# Tuning a minibinder for a core-binding domain

The binder covers a mostly helical surface where small and nonpolar side chains lie among lysines, arginines and acidic residues. This surface belongs to a core-binding (CB) domain-containing protein from bacterium ADurb.Bin236. Every structure and binding outcome here is computed rather than measured.

Target sequence: MATKKAKEITFEKAIPAFLKYLTDEGKNERTVAVYGRCLENVATHFGADKPLGKLTPATIGTFFKSDALLKKPNGKAKSEITVTQNKRVFRMMLVWAQEKGYLAEVPLPKSEMKKGRAQEGTDADAGNAADAPQGN

Starting binder, 68 residues: SEYESYERFFEYLLDEGLSPDVRRRARRVFKRALRRALKKGLSKIEIYAEIYTAVMKFIRKAKKAAAQ

The two are predicted to dock like this:
């Protein structure tokens, strides 16, 4: 039953639900865990109790330029491949959330909408990036 | 085996920067969550989510305490 109003869900509730979805889709335990860790870092930035519906293109754009996404815990820069993968995982959760009725629209900056779709199609061809652990 | 996959999932959740004490405590949290989920008869999908929720809640709390 689709709803006219988006259901409210926080990061800390959305992430386990999304990981269930990934597992049901046949993703192996490594992929599910790595994506979960990636999303936990996102939740740390925004706040685990932050409702997904409060995200905006502006706040996500700021996150994409932030050290929380661009740097390792030791302060060194993450590789471009790792950053791109982290953005893709976050987009996947937001798309899933829209499909489940938690978001009316995916709140990505306009520039990231095209990039996210191209990246999803490219991941099948770029096997190395698909298995790269975040923060390794 | 299924136990091996749950254990690998747990290990993949842990950051390399966690102290040995926090890792040890997180493992206890993992074992309790797994035992509880198995007794409830939860599916494989549900078990991964239960492990994630319990372990990451603990790690989040442990990281917050360390930052004080």
């Amino acid at each position: 039953m689709a709803t006219k109003k988006a259901k409210e869900i926080t990061f800390e509730k959305a992430i386990p639900a999304f990981l269930k979805y990934l597992t049901d889709e046949g993703k192996n335990e490594r992929t599910v865990a790595v994506y979960g860790r990636c999303l936990e870092n996102v939740a740390t930035h925004f706040g685990a109790d932050k409702p997904l519906g409060k995200l905006t293109p502006a706040t996500i754009g700021t996150f994409f330029k932030s050290d929380a996404l661009l740097k390792k815990p030791n302060g060194k820069a993450k590789s471009e491949i790792t950053v791109t993968q982290n953005k893709r995982v976050f987009r996947m959760m937001l798309v899933w959330a829209q499909e489940k009725g938690y978001l009316a629209e995916v709140p990505l900056p306009k520039s990231e909408m095209k990039k996210g779709r191209a990246q999803e199609g490219t991941d099948a061809d770029a096997g190395n990036a698909a298995d790269a652990p975040q923060g390794n | 085996s299924e136990y091996e996959s749950y254990e690998r999932f747990f290990e993949y959740l842990l950051d390399e920067g966690l102290s040995p004490d926090v890792r040890r405590r997180a493992r206890r949290v993992f074992k309790r969550a797994l035992r509880r989920a198995l007794k409830k008869g939860l599916s494989k999908i549900e078990i991964y989510a239960e492990i994630y929720t319990a372990v990451m809640k603990f790690i989040r709390k442990a990281k917050k305490a360390a930052a004080q």

The binder meets the target mainly through its first and third helices. Each step mutates the baseline, the best design so far, which changes only when a variant beats it.

## Step 1: Y48K/A49G

On the binder's third helix, Y48 rests against target T23 and E29, and A49 against target K20. For predicted binding, is this variant an upgrade or a downgrade?

Result: A downgrade. The variant cannot be placed reliably on the target. Losing the ring may cost packing, and glycine may loosen the helix, but the effects cannot be separated.

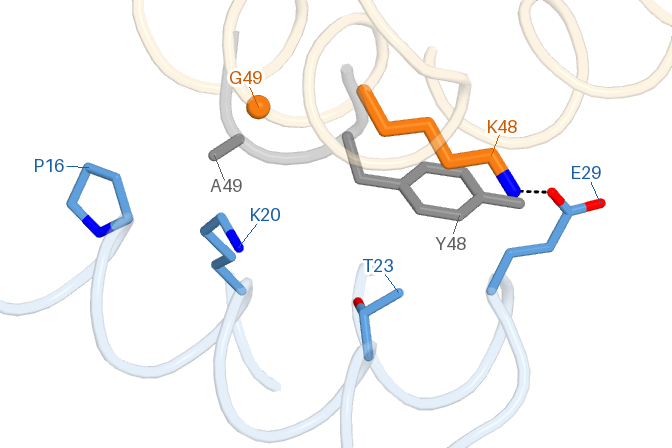
Y48K/A49G near target K20, T23 and E29, with old side chains gray, new ones orange and target residues blue. In every panel, a dashed line is a polar contact in that particular model; some don't hold up in repeat predictions, and the text doesn't count them.

## Step 2: Y48R

The same binder tyrosine, beside target T23 and E29, now changes alone. Is the variant expected to bind worse?

Result: Yes, much worse, and its position is uncertain. Arginine looks like a natural partner for target E29, but in this sequence it apparently cannot replace the ring.

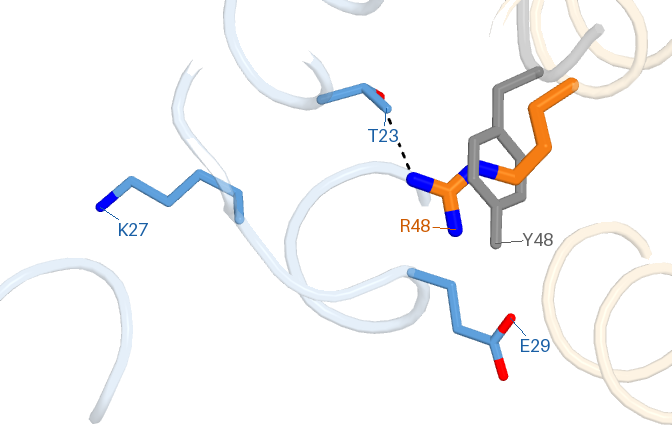
Y48R with target T23, K27 and E29.

## Step 3: F9W/L13E

In the binder's first helix, F9 sits against target E29, V32 and A33, while L13 also touches A33. Is predicted binding gained or reduced?

Result: Reduced, sharply, with no dependable binding arrangement. Tryptophan may be too bulky, or glutamate too polar for the alanine beside it.

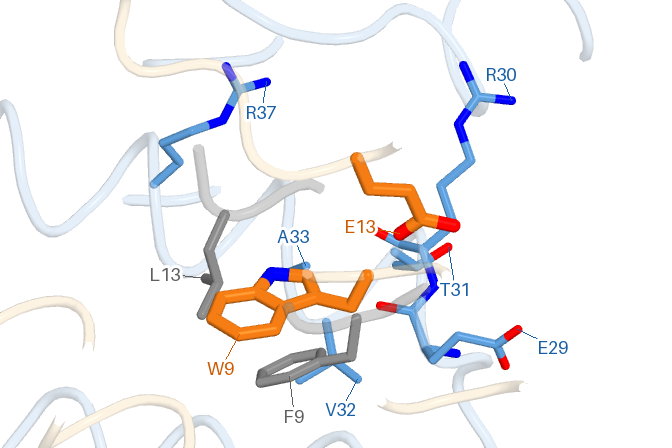
F9W/L13E laid onto the baseline pose, near target E29, V32 and A33.

## Step 4: L13R/R60F

Binder L13 covers target A33. Binder R60, in the third helix, forms salt bridges with target E12 and E40 and leans on target A48. Would these mutations help or hurt the modelled interaction?

Result: Hurt, badly. No trustworthy complex emerges. A charge arrives at a nonpolar contact while another leaves its acidic partners, and either could be responsible.

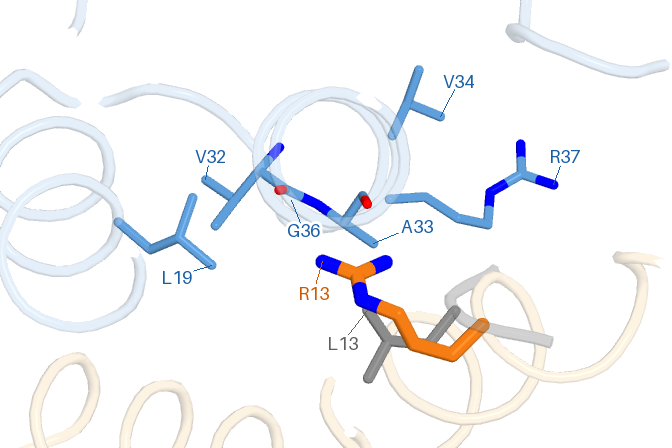
L13R laid onto the baseline pose, near target V32, A33 and R37.

## Step 5: I45K/Y48N

Binder I45, in the third helix, lies against target K20, T23 and D24, and binder Y48 against target T23 and E29. Is the variant a predicted upgrade or downgrade?

Result: A large downgrade, with an uncertain placement. Lysine might pair with target D24 but could also repel K20, and asparagine offers much less surface than tyrosine.

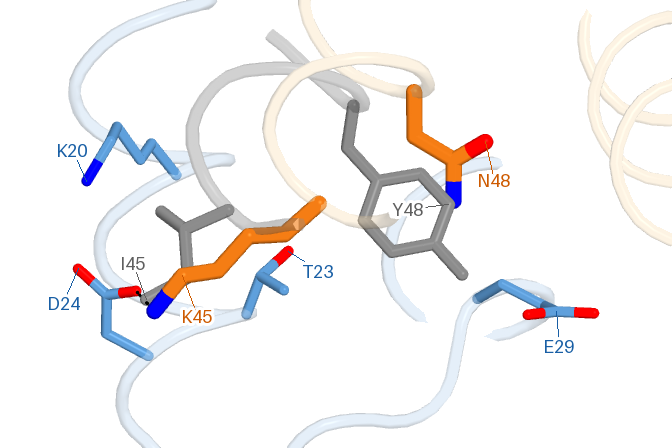
I45K/Y48N with target K20, T23, D24 and E29.

## Step 6: R25K

R25 sits in the binder's second helix and has no lasting contact with the target. Is the lysine variant expected to bind worse?

Result: No, better, and R25K enters the baseline. Lysine keeps the positive charge and likewise makes no consistent contact, so the interface does not explain the gain.

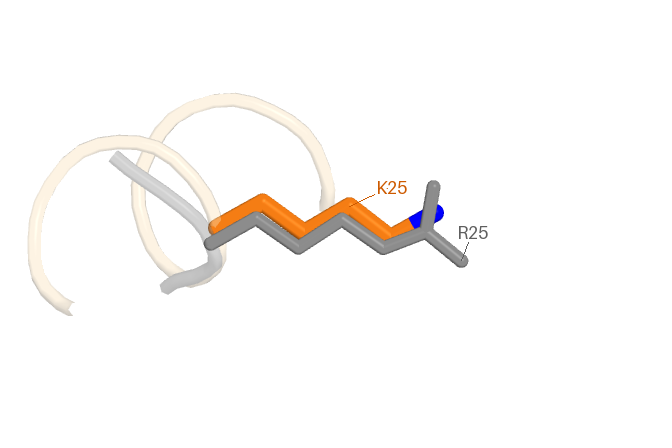
R25K, with no target residue near enough to draw.

## Step 7: R8S/D15A

Binder R8, in the first helix, lies against target E29 and forms a salt bridge with it. Binder D15, in a loop, pairs with target R37. Is computed binding gained or reduced?

Result: Greatly reduced, and the binder has no reliable position. Neither replacement can form a salt bridge, so lost charge pairing is a plausible cause, though each mutation's share is unknown.

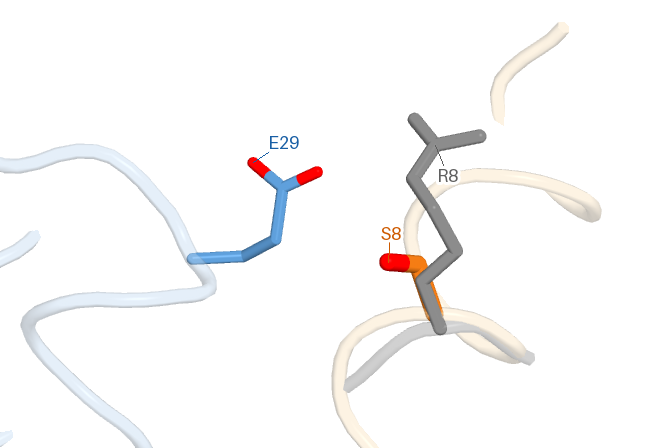
R8S beside target E29.

## Step 8: E46R/R60F

Binder E46, in the third helix, grazes target K20. Binder R60 pairs with target E12 and E40 and touches target A48. Would this change help or hurt predicted binding?

Result: Hurt, severely, leaving the complex uncertain. Phenylalanine cannot pair with the glutamates, and the new arginine may repel target K20. R60F has now appeared in different losing pairs, which is suggestive without isolating it.

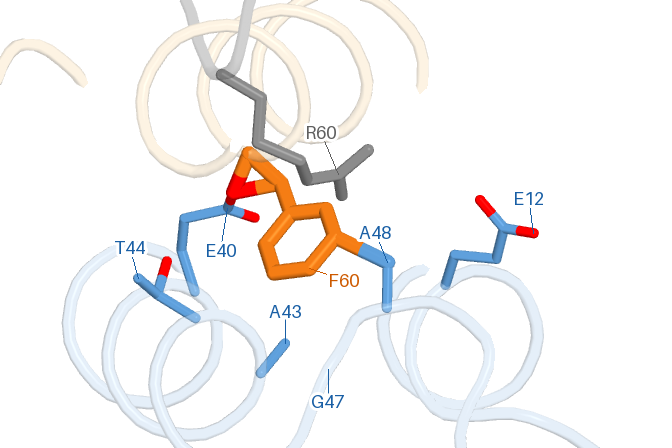
R60F with target E12, E40 and A48.

## Step 9: Y48R

Binder Y48 still rests on target T23 and E29, but the baseline now carries R25K. Is arginine a predicted upgrade or downgrade here?

Result: A large downgrade, again without a dependable placement. The change in the second helix does not rescue this mutation.

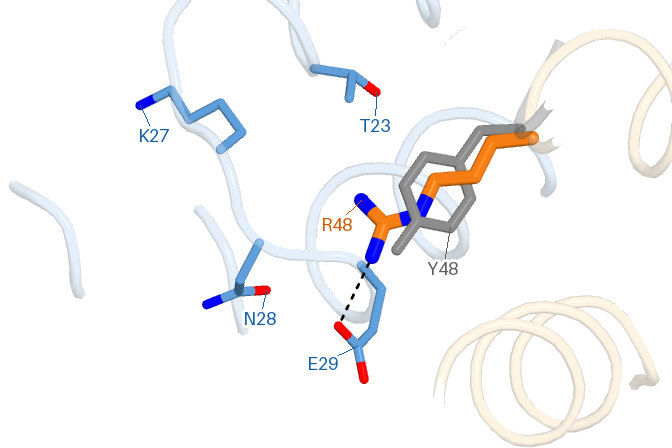
Y48R with target T23, K27, N28 and E29.

## Step 10: F9W/Y12E

Binder F9 contacts target E29, V32 and A33. Binder Y12, a turn along the helix, contacts target E29, R30 and A33 and has a backbone hydrogen bond with target R37. Is the variant expected to bind worse?

Result: Yes, far worse, and how it would sit is unclear. Tryptophan may crowd the site, as suspected in step 3, or the new glutamate may repel target E29.

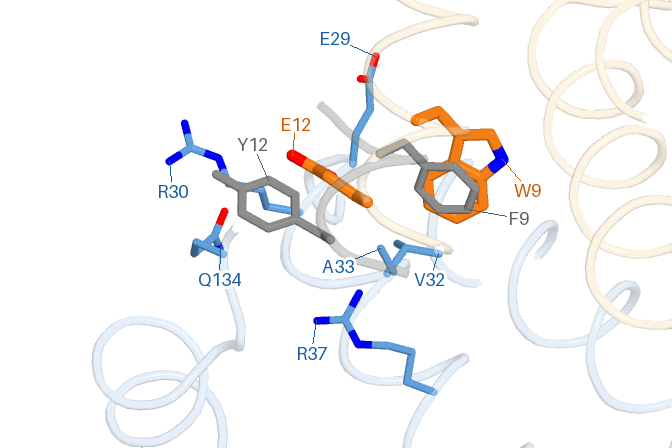
F9W/Y12E with target E29, R30, V32, A33 and R37.

## Step 11: L14Q/R60A

L14, in a binder loop, only brushes target R37. Binder R60 bridges to target E12 and E40 and touches target A48. Is predicted binding gained or reduced?

Result: Reduced, by a lot. Binder Q14 still brushes target R37, but binder A60 hardly reaches target E40. A new hydrogen bond from binder Y52 to the backbone of target G36 does not compensate. The lost salt bridges are the likelier cause, although both mutations could contribute.

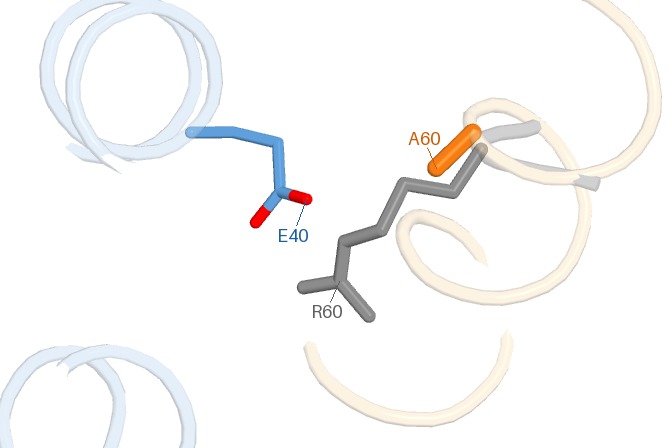
R60A beside target E40, with the old binder laid onto the new pose.

## Step 12: I45V

Binder I45 lies against target K20, T23 and D24, and valine is shorter by one carbon. Would the trim help or hurt the modelled interaction?

Result: Hurt. Valine touches the same target residues, so the contacts offer no clear explanation.

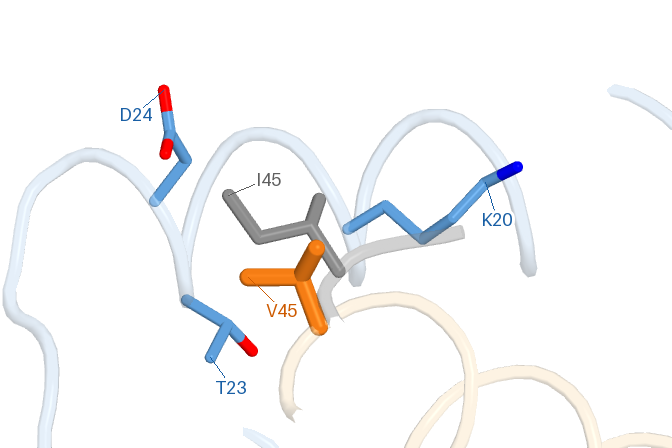
I45V with target K20, T23 and D24.

## Step 13: Y12M/I45E

Binder Y12 lies on target E29, R30 and A33, with a backbone hydrogen bond to R37. Binder I45 meets target K20, T23 and D24. Is this pair a predicted upgrade or downgrade?

Result: A steep downgrade, with no reliable arrangement. A ring becomes a flexible chain and an acid arrives near target D24, but neither change can be blamed alone.

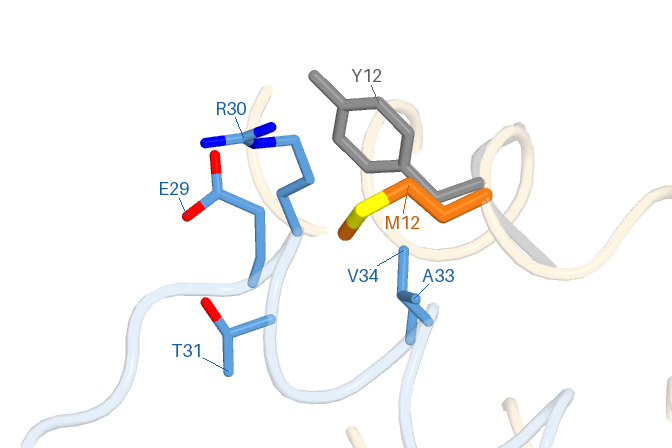
Y12M laid onto the baseline pose, near target E29, R30 and A33.

## Step 14: I45E/Y48R

Binder I45 contacts target K20, T23 and D24, and binder Y48, a turn away, contacts target T23 and E29. Is the variant expected to bind worse?

Result: No, better, and both mutations join the baseline. Binder R48 still lies against target T23 and E29, and it hydrogen bonds to T23 and the backbone of target K27. Binder E45 keeps the isoleucine's contacts, though it sits near the like charge of target D24. The salt bridges from binder D15 to target R37 and from binder R60 to target E12 disappear.

The new hydrogen bonds may outweigh those costs. Yet Y48R alone fares badly, so its value seems to depend on what occupies binder position 45.

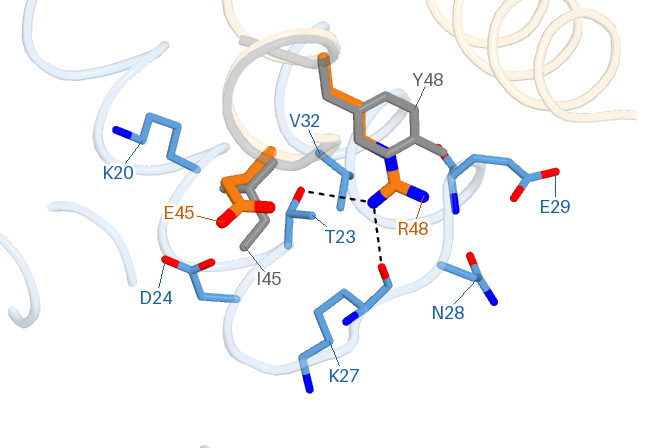
I45E/Y48R with target K20, T23, D24, K27 and E29.

## Step 15: Y12F/E46Q

Binder Y12 now touches target E29 and R30 and keeps its backbone hydrogen bond with R37. Binder E46 rests on target K20. Is computed binding gained or reduced?

Result: Reduced, heavily. Binder F12 keeps those contacts and adds target A33, while binder Q46 stays on target K20. Removing a negative charge near that lysine might matter in this baseline, but the contacts do not account for so large a drop.

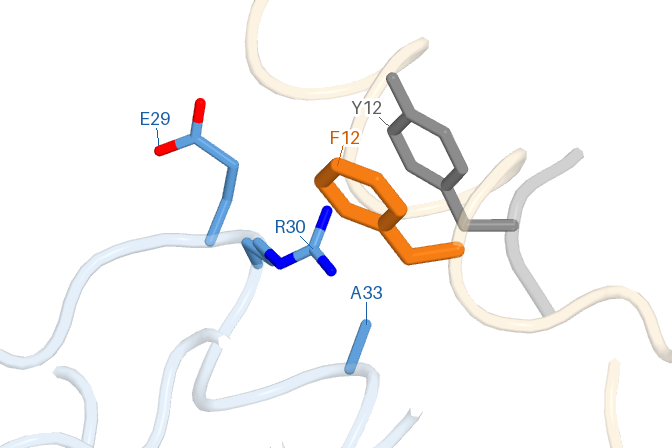
Y12F with target E29, R30 and A33.

## Step 16: K31R/E45G

K31, in the binder's second helix, makes no persistent target contact. Binder E45 lies against target K20, T23 and the similarly charged D24. Would these mutations help or hurt predicted binding?

Result: Help, greatly, and both are carried forward. Binder R31 also has no regular contact, while binder G45 only skims target K20, T23 and D24. Relieving repulsion from D24 is a plausible reason, though K31R may contribute. Smaller is not simply better at position 45, given the earlier loss with valine.

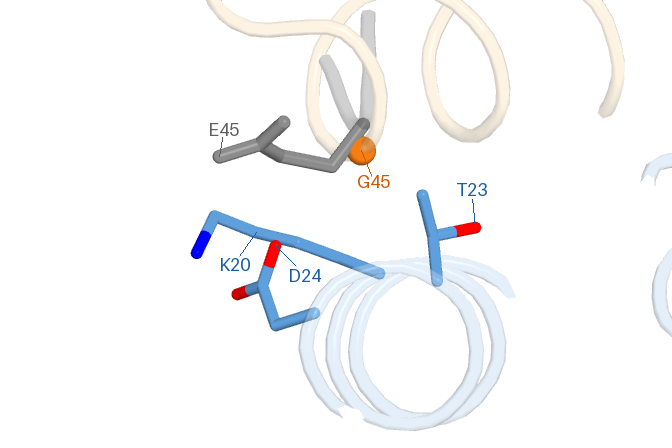
E45G with target K20, T23 and D24.

## Step 17: Y12F

Binder Y12 contacts target E29, R30 and A33, plus R37 through a backbone hydrogen bond. Is removing its hydroxyl a predicted upgrade or downgrade?

Result: Neither; a sideways move, so the baseline stays. Phenylalanine preserves all these contacts, suggesting the hydroxyl is dispensable here. The drop in step 15 may reflect the partner mutation or the different baseline.

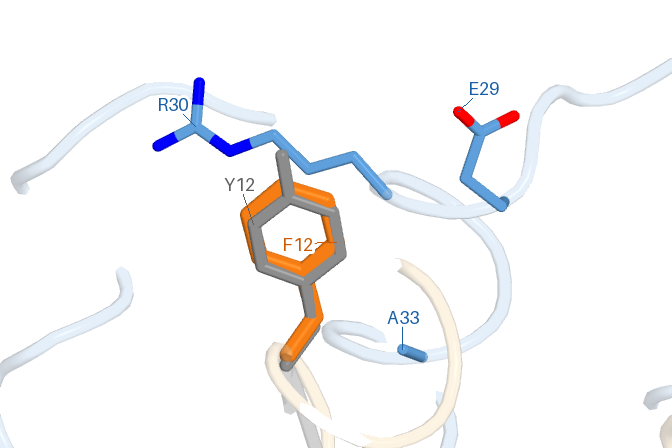
Y12F beside target E29, R30 and A33.

## Step 18: Y12V

This mutation removes the whole ring of binder Y12, which covers target E29, R30 and A33. Is the variant expected to bind worse?

Result: No, about equally, and tyrosine stays. Valine touches target A33 and V34 and keeps the backbone hydrogen bond with R37. Binder Y52 gains packing against target E40, while binder R60 regains its salt bridge with target E12 and its contact with target A48. These gains may offset the lost ring.

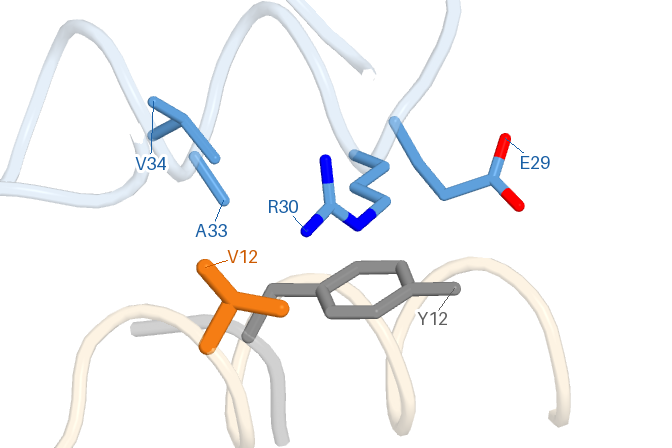
Y12V with target E29, R30, A33 and V34.

## Step 19: E16V/E46Q

E16, in a binder loop, grazes target Q134, and binder E46 rests on target K20. Is predicted binding gained or reduced?

Result: Neither; it is about unchanged, so neither mutation is kept. Binder V16 brushes target P133, binder Q46 remains on target K20, and binder R60 again pairs with target E12. Neither acid appears essential in this baseline.

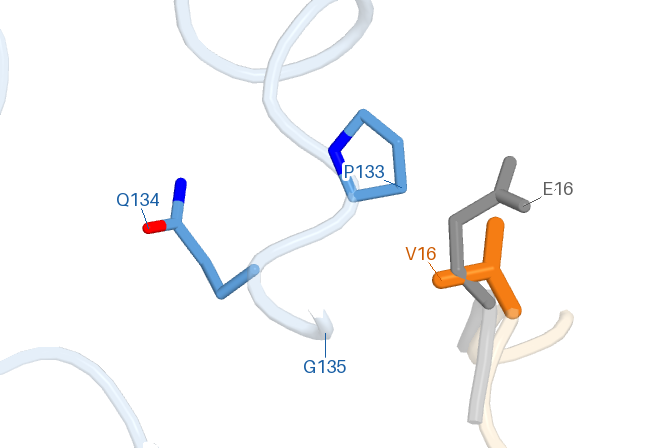
E16V with target P133, Q134 and G135.

## The best design

The best design comes from step 16 and differs from the start by R25K, K31R, I45G and Y48R. It is predicted to bind far better, with a confidently modelled interface.

Final sequence: SEYESYERFFEYLLDEGLSPDVRRKARRVFRRALRRALKKGLSKGEIRAEIYTAVMKFIRKAKKAAAQ

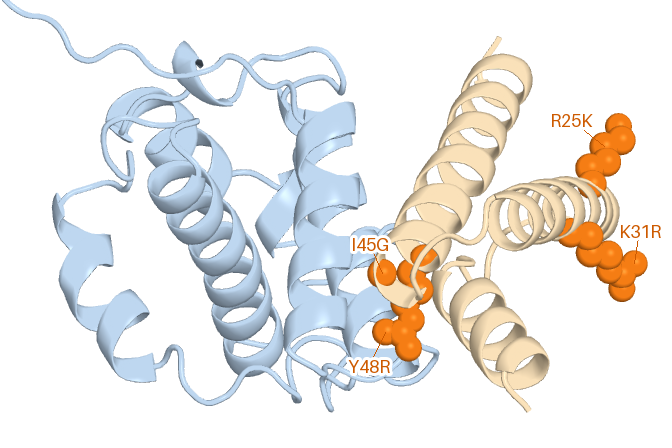
The final complex, with the target pale blue, the binder pale orange and the changed side chains as orange spheres.

## What this target wants

On the binder's first helix, the predictions favor R8 opposite target E29, with nonpolar F9 and L13 over the target's V32 and A33 patch. These positions change only in paired mutations, so their individual importance is inferred. In the best design, binder position 12 accepts tyrosine, phenylalanine or valine, all preserving the backbone hydrogen bond with target R37.

On the third helix, binder Y52 lies across target I15, P16, L19 and G36 and hydrogen bonds to target E40, which binder M56 also touches. Neither Y52 nor M56 is tested by mutation. The predictions favor keeping binder R60 paired with target E40, while its bridge to target E12 seems optional. They also favor binder R48, hydrogen bonding to target T23 and the K27 backbone, but only alongside a change at binder position 45, where the best design has glycine.

The modelled outcomes argue against removing the arginines that face target glutamates, putting charge at binder position 13, or enlarging binder F9 to tryptophan. They also favor judging neighboring mutations together, since Y48R loses alone and wins with I45E.